# A nanobody against a Ruminococcus thioredoxin family protein

The target was a thioredoxin family protein from Ruminococcus.

Target sequence: MLLLPVIEIRGNSKEIFNNKDLYIVDFYASWCNPCKILLPTIEEVGRKENITIYKCNIDDNTELTKNFHIMSVPTLVFVKDGQEMKRLSGVHSKDEILTEYYSLRDSEL

Starting nanobody, numbered sequentially like the target: EVQLVESGGGLVQAGESLRLSCAASGSIDDANIVGWYRQPPGKQREGVAAIYRGDHKKYAESVKGRFAISKANAKNTVYLQMNSLRPEDTAVYYCKVSKGRTDYWGQGTQVTVSS

Co-folded model of the target and the binder:
């Protein structure tokens, strides 16, 4: 079985907190049209840049959604060492997402 | 594999300007980060200025308005224009280029600002 960098979370799984690297959580809902617009960008960022992105459907992961205090969808949460570093609400371009990712990876600035 | 060589450092008086250059041995077009970092005497290395993928620039608060980062992709070169230099800007300045998941660092160039 191949491990893909874009991973669907199920059942409020806490496995994401075992990942100590910088990763992104994409909080979305099936009824969310802006989330559908963002989806191709998420897949491109994850696959082409080899960035781990956990997809979290808010209706299937109510405990995780509450713990992150998600107030709107789509919301991208950037997590390092199990701690939220930043979030982006709404639809964003690949370049905007990559700028945030690499600025957070740049720990000295 | 990318090799980086910094130049343009030196001894200057407070209020003067310097321009640092960082020549890369390979393309920087696909770099995720190009930036300048400095290590003051007896202190840990700190970020000064960076250009991230998407061409967004970030500056340390202490240098905003005085320093300007730029790049010339055709020359594989990153620049740091340093104006209104202060004694606290004294440090070894390092260039960094990040490609993929690999960081490449230069050997550094000394900048010394006397009062």
């Amino acid at each position: 079985m191949l491990l893909l960098p874009v991973i669907e979370i199920r059942g409020n799984s806490k496995e994401i907190f075992n990942n100590k690297d910088l990763y992104i959580v994409d909080f979305y809902a099936s009824w969310c049209n802006p989330c559908k617009i963002l989806l191709p960008t998420i897949e491109e960022v994850g696959r082409k840049e080899n960035i781990t992105i956990y997809k979290c459907n808010i209706d299937d992961n109510t405990e995780l959604t509450k713990n992150f205090h998600i107030m709107s969808v789509p919301t991208l949460v950037f997590v390092k060492d199990g701690q939220e570093m930043k979030r982006l609400s709404g639809v964003h371009s690949k370049d905007e997402i990559l700028t945030e990712y690499y600025s957070l990876r740049d720990s000295e600035l | 594999e990318v090799q980086l060589v910094e130049s343009g450092g030196g001894l200057v008086q407070a209020g003067e300007s310097l321009r640092l250059s960082c020549a890369a041995s390979g393309s920087i077009d696909d770099a995720n980060i190009v930036g300048w970092y400095r290590q003051p005497p007896g202190k840990q290395r700190e970020g000064v200025a960076a250009i991230y993928r998407g061409d967004h620039k970030k500056y340390a608060e202490s240098v905003k308005g005085r320093f300007a980062i730029s790049k010339a992709n055709a020359k594989n070169t990153v620049y740091l224009q340093m104006n209104s230099l202060r004694p606290e800007d004294t440090a070894v300045y390092y260039c960094k280029v990040s490609k993929g998941r690999t960081d490449y660092w230069g050997q550094g160039t000394q900048v010394t600002v006397s009062s």

All structures and binding effects here came from computation, and none was measured.

## Round 1

We began with Gly100Gln + Arg101Gln in the nanobody's CDR3, and predicted binding improved. Where glycine had only grazed the target's Tyr102, Gln100 made a backbone hydrogen bond to it, bonded to the Lys48 backbone and lay against Glu49. Gln101 kept arginine's bonds and added others to the target's Tyr101 and Arg105. Meanwhile, the binder's Arg53 switched its salt bridge from Glu49 to Asp95. Glutamine can both donate and accept hydrogen bonds, which probably suited this polar patch. The pair entered the parent sequence.

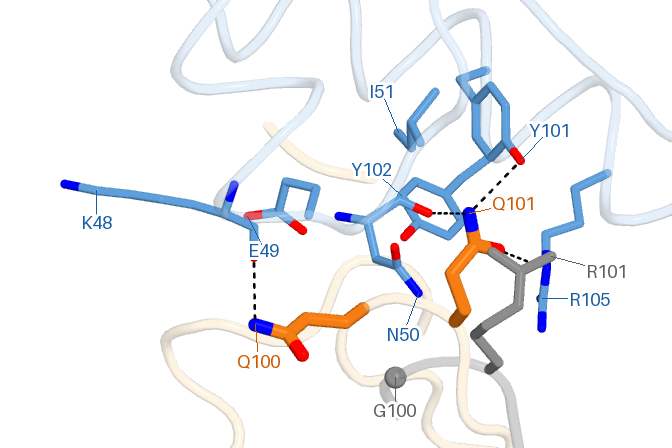
Gly100Gln + Arg101Gln near target Lys48, Asn50, Tyr101 and Arg105, with old side chains gray, new ones orange and target residues blue. These views use one predicted model apiece and draw its polar contacts as dashes; the text goes by what most predictions agree on, which may be fewer bonds.

## Round 2

Asn32Ala + Lys96Asn + Gln101Trp sharply reduced predicted binding. In the parent, Asn32 of CDR1 hydrogen-bonded to the target's Glu49 and Tyr102, and Lys96 of CDR3 paired with its Asp106. Losing those groups along with the Gln101 amide may have been too much, but no reliable pose emerged to tell us.

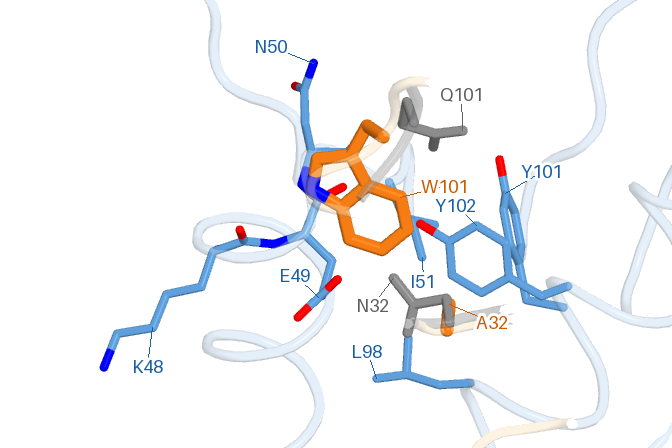
Asn32Ala and Gln101Trp laid onto the earlier pose, near target Glu49, Asn50 and Tyr102.

## Round 3

Tyr52His + Gln101Arg was predicted to be very harmful. Tyr52, in CDR2, had rested on the target's Tyr102, Ser103 and Asp106, hydrogen-bonding to the last. Now the binder shifted, putting His52 on Met85 and Arg101 against Glu96 and Glu100. New salt bridges there evidently did not make up for the old contacts.

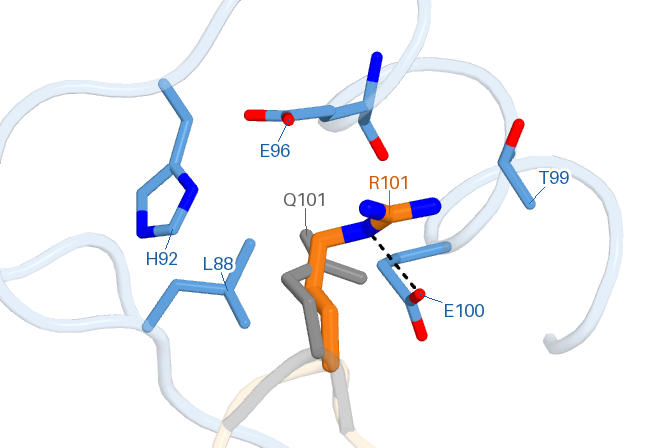
Gln101Arg near target Leu88, Glu96 and Glu100, with the old binder laid onto the new pose.

## Round 4

The predicted effect of Tyr52Phe + His56Asp + Asp103Asn was strongly negative, and the model could not place the binder with confidence. Gone were the Tyr52 hydroxyl, the CDR2 histidine ring that sat on the target's Thr99, and the CDR3 charge that paired with its Arg105. Any of these could have mattered.

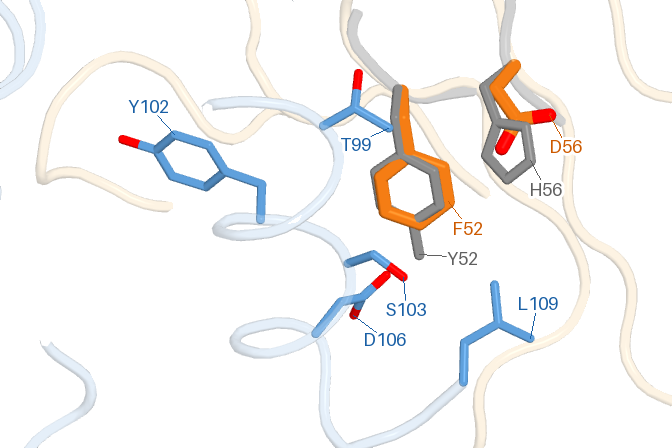
Tyr52Phe and His56Asp laid onto the earlier pose, near target Thr99, Tyr102 and Asp106.

## Round 5

With Tyr52Pro + Ser98Arg, predicted binding fell steeply, leaving no dependable pose. Proline offered neither tyrosine's aromatic ring nor its hydrogen bond. In CDR3, Ser98 had brushed the target's Arg105, so an arginine there may also have been repelled.

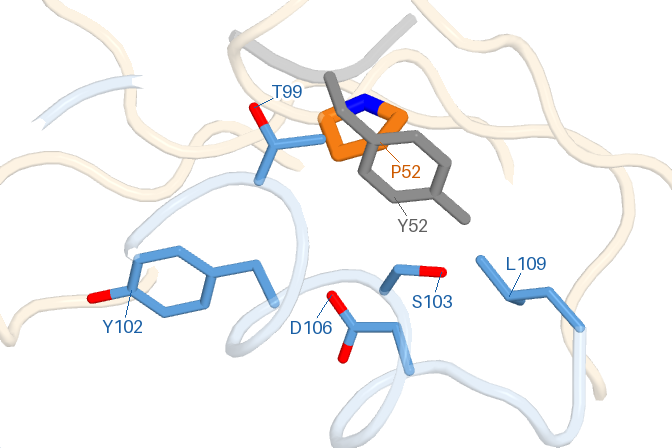
Tyr52Pro near target Tyr102, Ser103 and Asp106.

## Round 6

Tyr59Phe + Gln101Tyr also greatly reduced predicted binding. Tyr59, in CDR2, had hardly reached the target's Leu109, whereas Gln101 bonded to its Asn50, Tyr101 and Arg105. That made the lost glutamine the likelier cause, though we had no trustworthy pose to check.

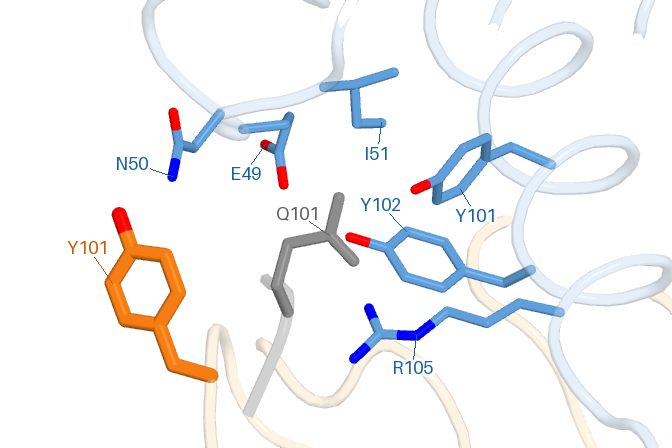
Gln101Tyr near target Asn50, Tyr101 and Arg105.

## Round 7

Asn32Lys, on its own, was predicted to be highly harmful, and no convincing complex formed. You might expect lysine to welcome the target's Glu49. Perhaps its long chain simply could not fit where asparagine had nestled against the target's Tyr102.

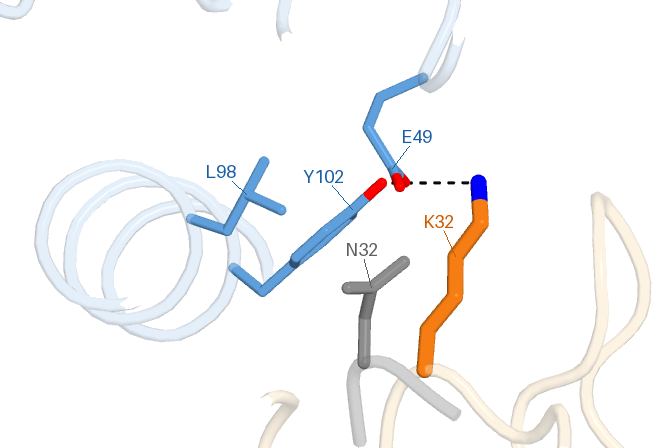
Asn32Lys near target Glu49, Leu98 and Tyr102.

## Round 8

Asp103Glu had a large negative predicted effect, with the pose left uncertain. The mutation kept the charge and added just one methylene, suggesting that the salt bridge to the target's Arg105 depended on side-chain length.

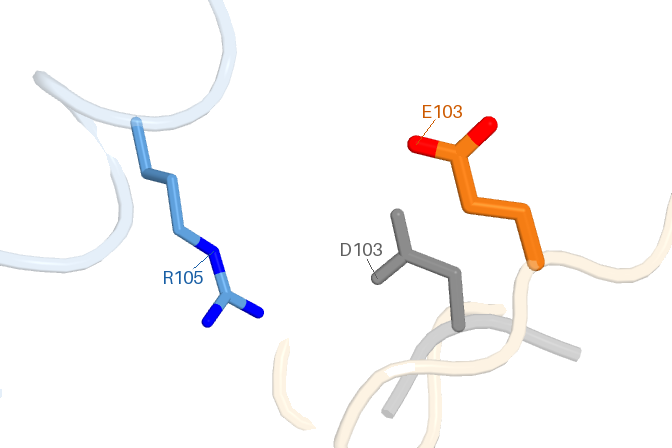
Asp103Glu beside target Arg105.

## Round 9

Gly54Ala, in CDR2, improved predicted binding. Glycine had made no consistent contact, and alanine only skimmed the target's Asp95 and Thr99. So little contact hardly explains the gain; the methyl group may have steadied the loop. Ala54 joined the parent sequence.

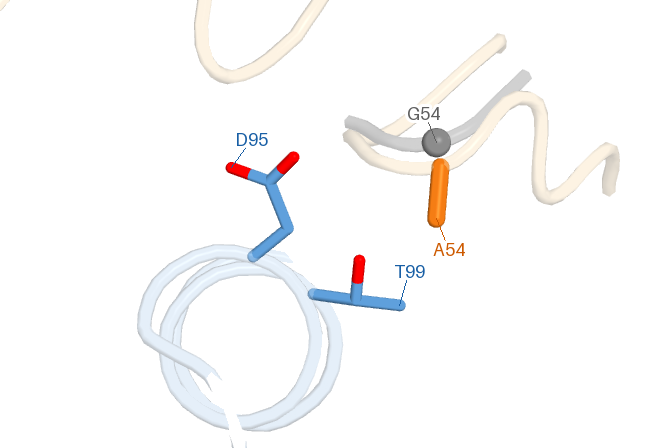
Gly54Ala near target Asp95 and Thr99.

## Round 10

Predicted binding was much reduced by Ile33Phe + Tyr52Trp + Gln101Arg. Ile33, in CDR1, had leaned on the target's Tyr102 and Asp106 alongside Tyr52. The binder now docked differently, with Phe33 just reaching Leu109, Trp52 on Met85 and Leu104, and Arg101 paired with Glu96. The larger rings may have crowded the original site.

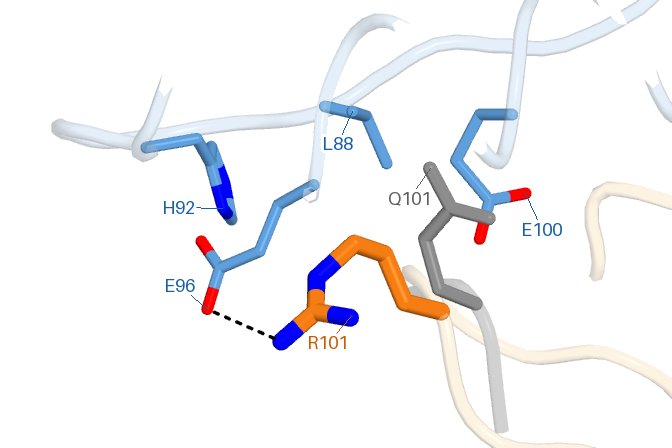
Gln101Arg near target Leu88, Glu96 and Glu100, with the old binder laid onto the new pose.

## Round 11

Asn32Met + Tyr52Asn + Gln101Arg was predicted to be severely harmful. It replaced three hydrogen-bonding residues at once, two of which had also rested on the target's Tyr102. Without a credible pose, we could not divide the blame.

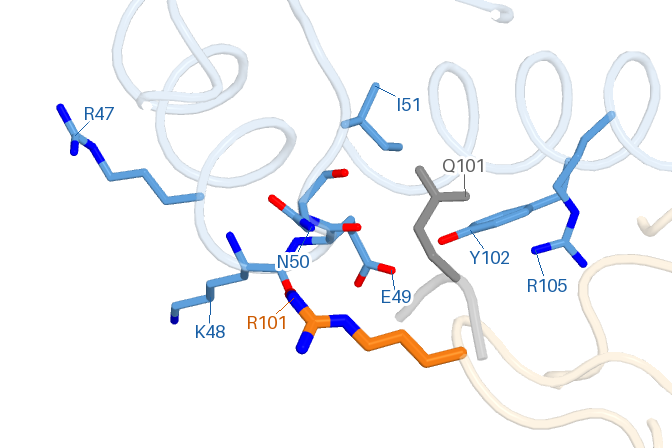
Gln101Arg near target Glu49, Asn50 and Arg105.

## Round 12

For Asn32Leu + Tyr59Ala + Ser98Gly, the predicted effect was heavily negative, and no pose was reliable. The binder's Tyr59 and Ser98 had made only glancing contacts, so suspicion fell on Leu32, which lacked a side-chain group to bond with the target's Glu49 or Tyr102. The other two mutations could still have disturbed their loops.

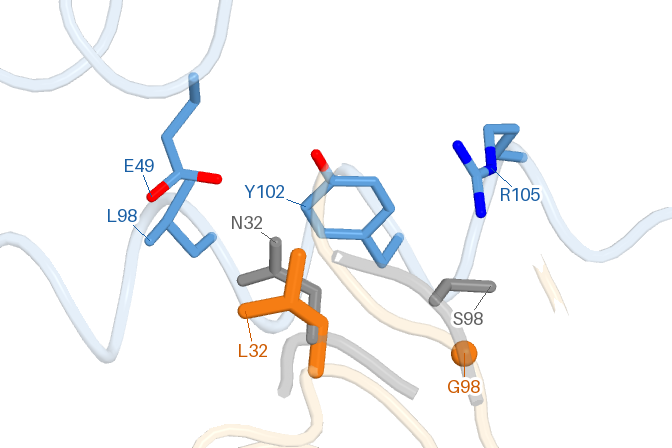
Asn32Leu and Ser98Gly near target Glu49, Tyr102 and Arg105.

## Round 13

Lys58Arg, in CDR2, reduced predicted binding. Both side chains lay against the target's Leu109, but lysine hydrogen-bonded to that residue's backbone, while arginine bonded to the backbone of Ser103. With the charge preserved, the position of that bond seemed to matter.

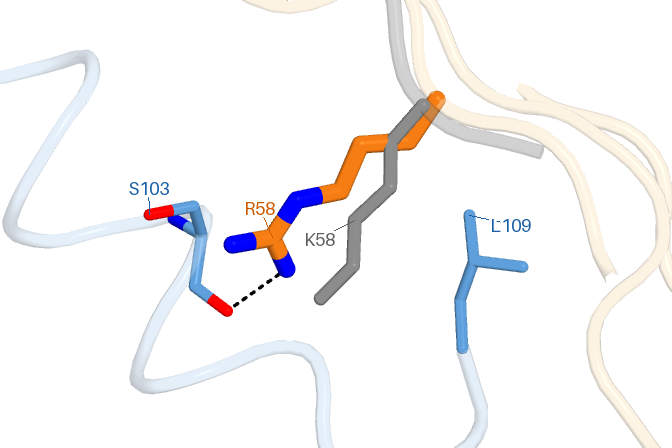
Lys58Arg near target Ser103 and Leu109.

## Round 14

Next door, Lys57Thr left predicted binding essentially unchanged. Neither side chain held a lasting contact with the target, which probably explained the tolerance. The parent sequence kept Lys57.

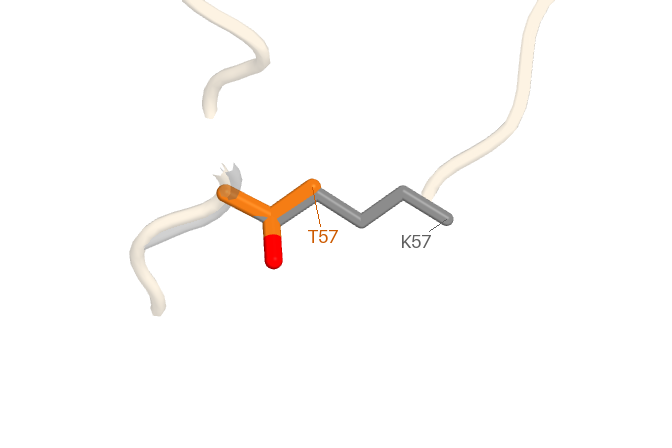
Lys57Thr, with no target residue close enough to draw.

## Round 15

Tyr52Arg + His56Tyr + Asp103Ser cut predicted binding drastically. The binder adopted another pose, where Arg52 formed a salt bridge with the target's Asp81 but also approached its like-charged Lys80. Tyr56 and Ser103 merely grazed the target's Gln83 and Lys86, seemingly poor substitutes for the old contacts with Thr99 and Arg105.

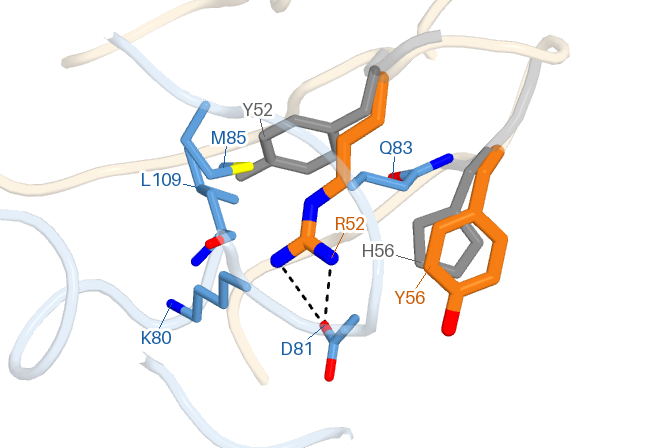
Tyr52Arg and His56Tyr near target Lys80, Asp81 and Gln83, with the old binder laid onto the new pose.

## Round 16

Arg53Gln, in CDR2, was predicted to be harmful. Glutamine still lay on the target's Asp95 and Leu98 and kept the backbone bond to Thr99, but the Asp95 salt bridge vanished, as did the binder's Tyr52 contact with Thr99. Arginine's charge was apparently worth having, even near the target's positive Lys94.

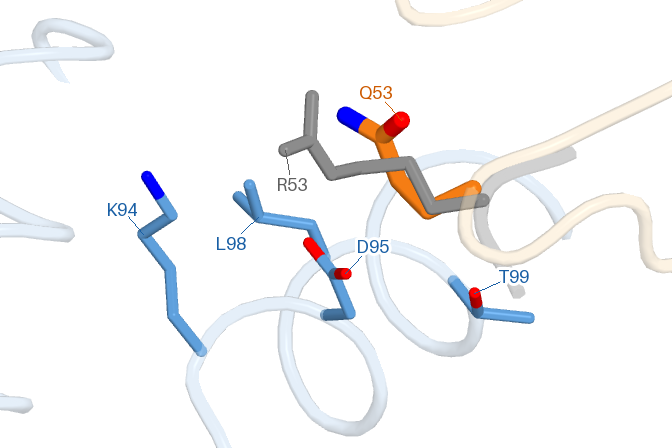
Arg53Gln near target Lys94, Asp95, Leu98 and Thr99.

## Round 17

Asn32Ser + Ile33Leu + Ser98Ala improved predicted binding. Ser32 stayed against the target's Tyr102 but lost asparagine's hydrogen bonds, Leu33 kept only the Asp106 contact, and Ala98 now rested on Tyr102. The binder's Gln101 settled against Asn50, while its Lys96 lost the salt bridge to Asp106.

These contacts do not readily explain the gain. Small side chains may have fitted better around Tyr102, but no single mutation could be credited. All three entered the parent sequence.

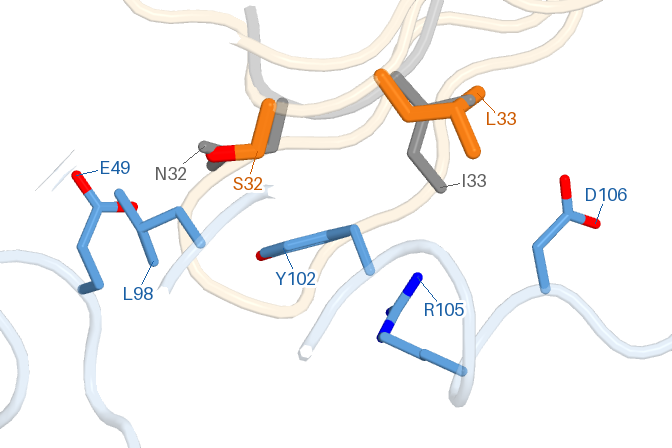
Asn32Ser and Ile33Leu near target Glu49, Tyr102 and Asp106.

## Round 18

Under Tyr52Trp + Lys58Asn + Tyr59Arg, predicted binding was far weaker, and the model found no firm placement. Tryptophan lacked the hydroxyl that Tyr52 offered the target's Asp106, and asparagine may have been too short to reach its Leu109. Arg59 replaced a residue with only marginal contact.

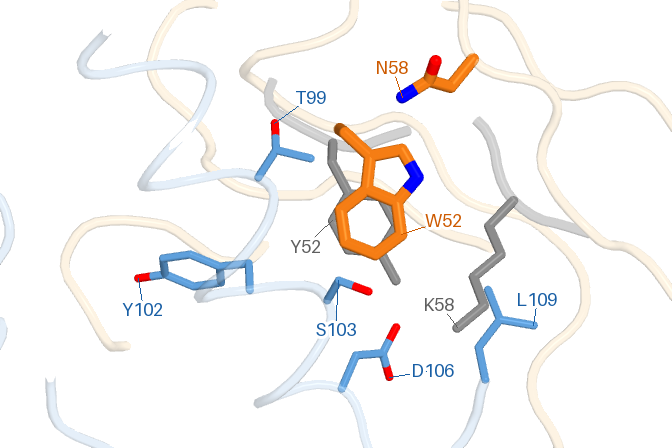
Tyr52Trp and Lys58Asn laid onto the earlier pose, near target Tyr102, Asp106 and Leu109.

## What this target wants

The best design came from round 17, carrying Asn32Ser + Ile33Leu + Gly54Ala + Ser98Ala + Gly100Gln + Arg101Gln. Its predicted binding was far better than the start's, with a confidently modelled interface.

Final sequence: EVQLVESGGGLVQAGESLRLSCAASGSIDDASLVGWYRQPPGKQREGVAAIYRADHKKYAESVKGRFAISKANAKNTVYLQMNSLRPEDTAVYYCKVAKQQTDYWGQGTQVTVSS

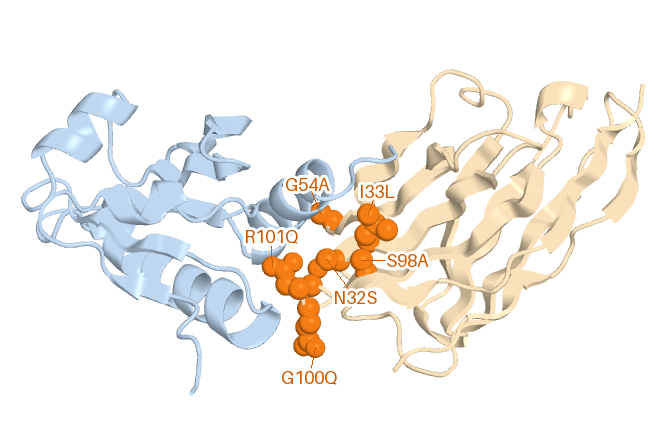
The whole final complex, target pale blue and binder pale orange, with side chains that differ from the start as orange spheres.

The predictions favored a binder that covered the target's helix from Asp95 to Arg105 and held the tail beyond it. In CDR2, that meant Tyr52 spanning Thr99 to Asp106, a positive Arg53 for Glu49 and Asp95, alanine at 54, His56 on Thr99 and lysine at 58 for Leu109. Every variant that replaced Tyr52 fared far worse, although each carried other mutations too.

In CDR3, the predictions favored glutamines at 100 and 101, bonding around the target's Lys48, Asn50, Tyr101 and Arg105, and a short aspartate at 103 for Arg105. Small Ser32 and Ala98 sat against the target's Tyr102, with Leu33 on its Asp106. The framework's Tyr37, Arg45 and Gly47 held the target's Asp106 and Glu108, but were never varied.

On these predictions, avoid lysine at binder position 32, a longer acid at 103, arginine at 58 and the loss of Arg53's charge. Be wary, too, of large hydrophobic side chains at 32 and aromatic rings at 101, which were tested only in combination.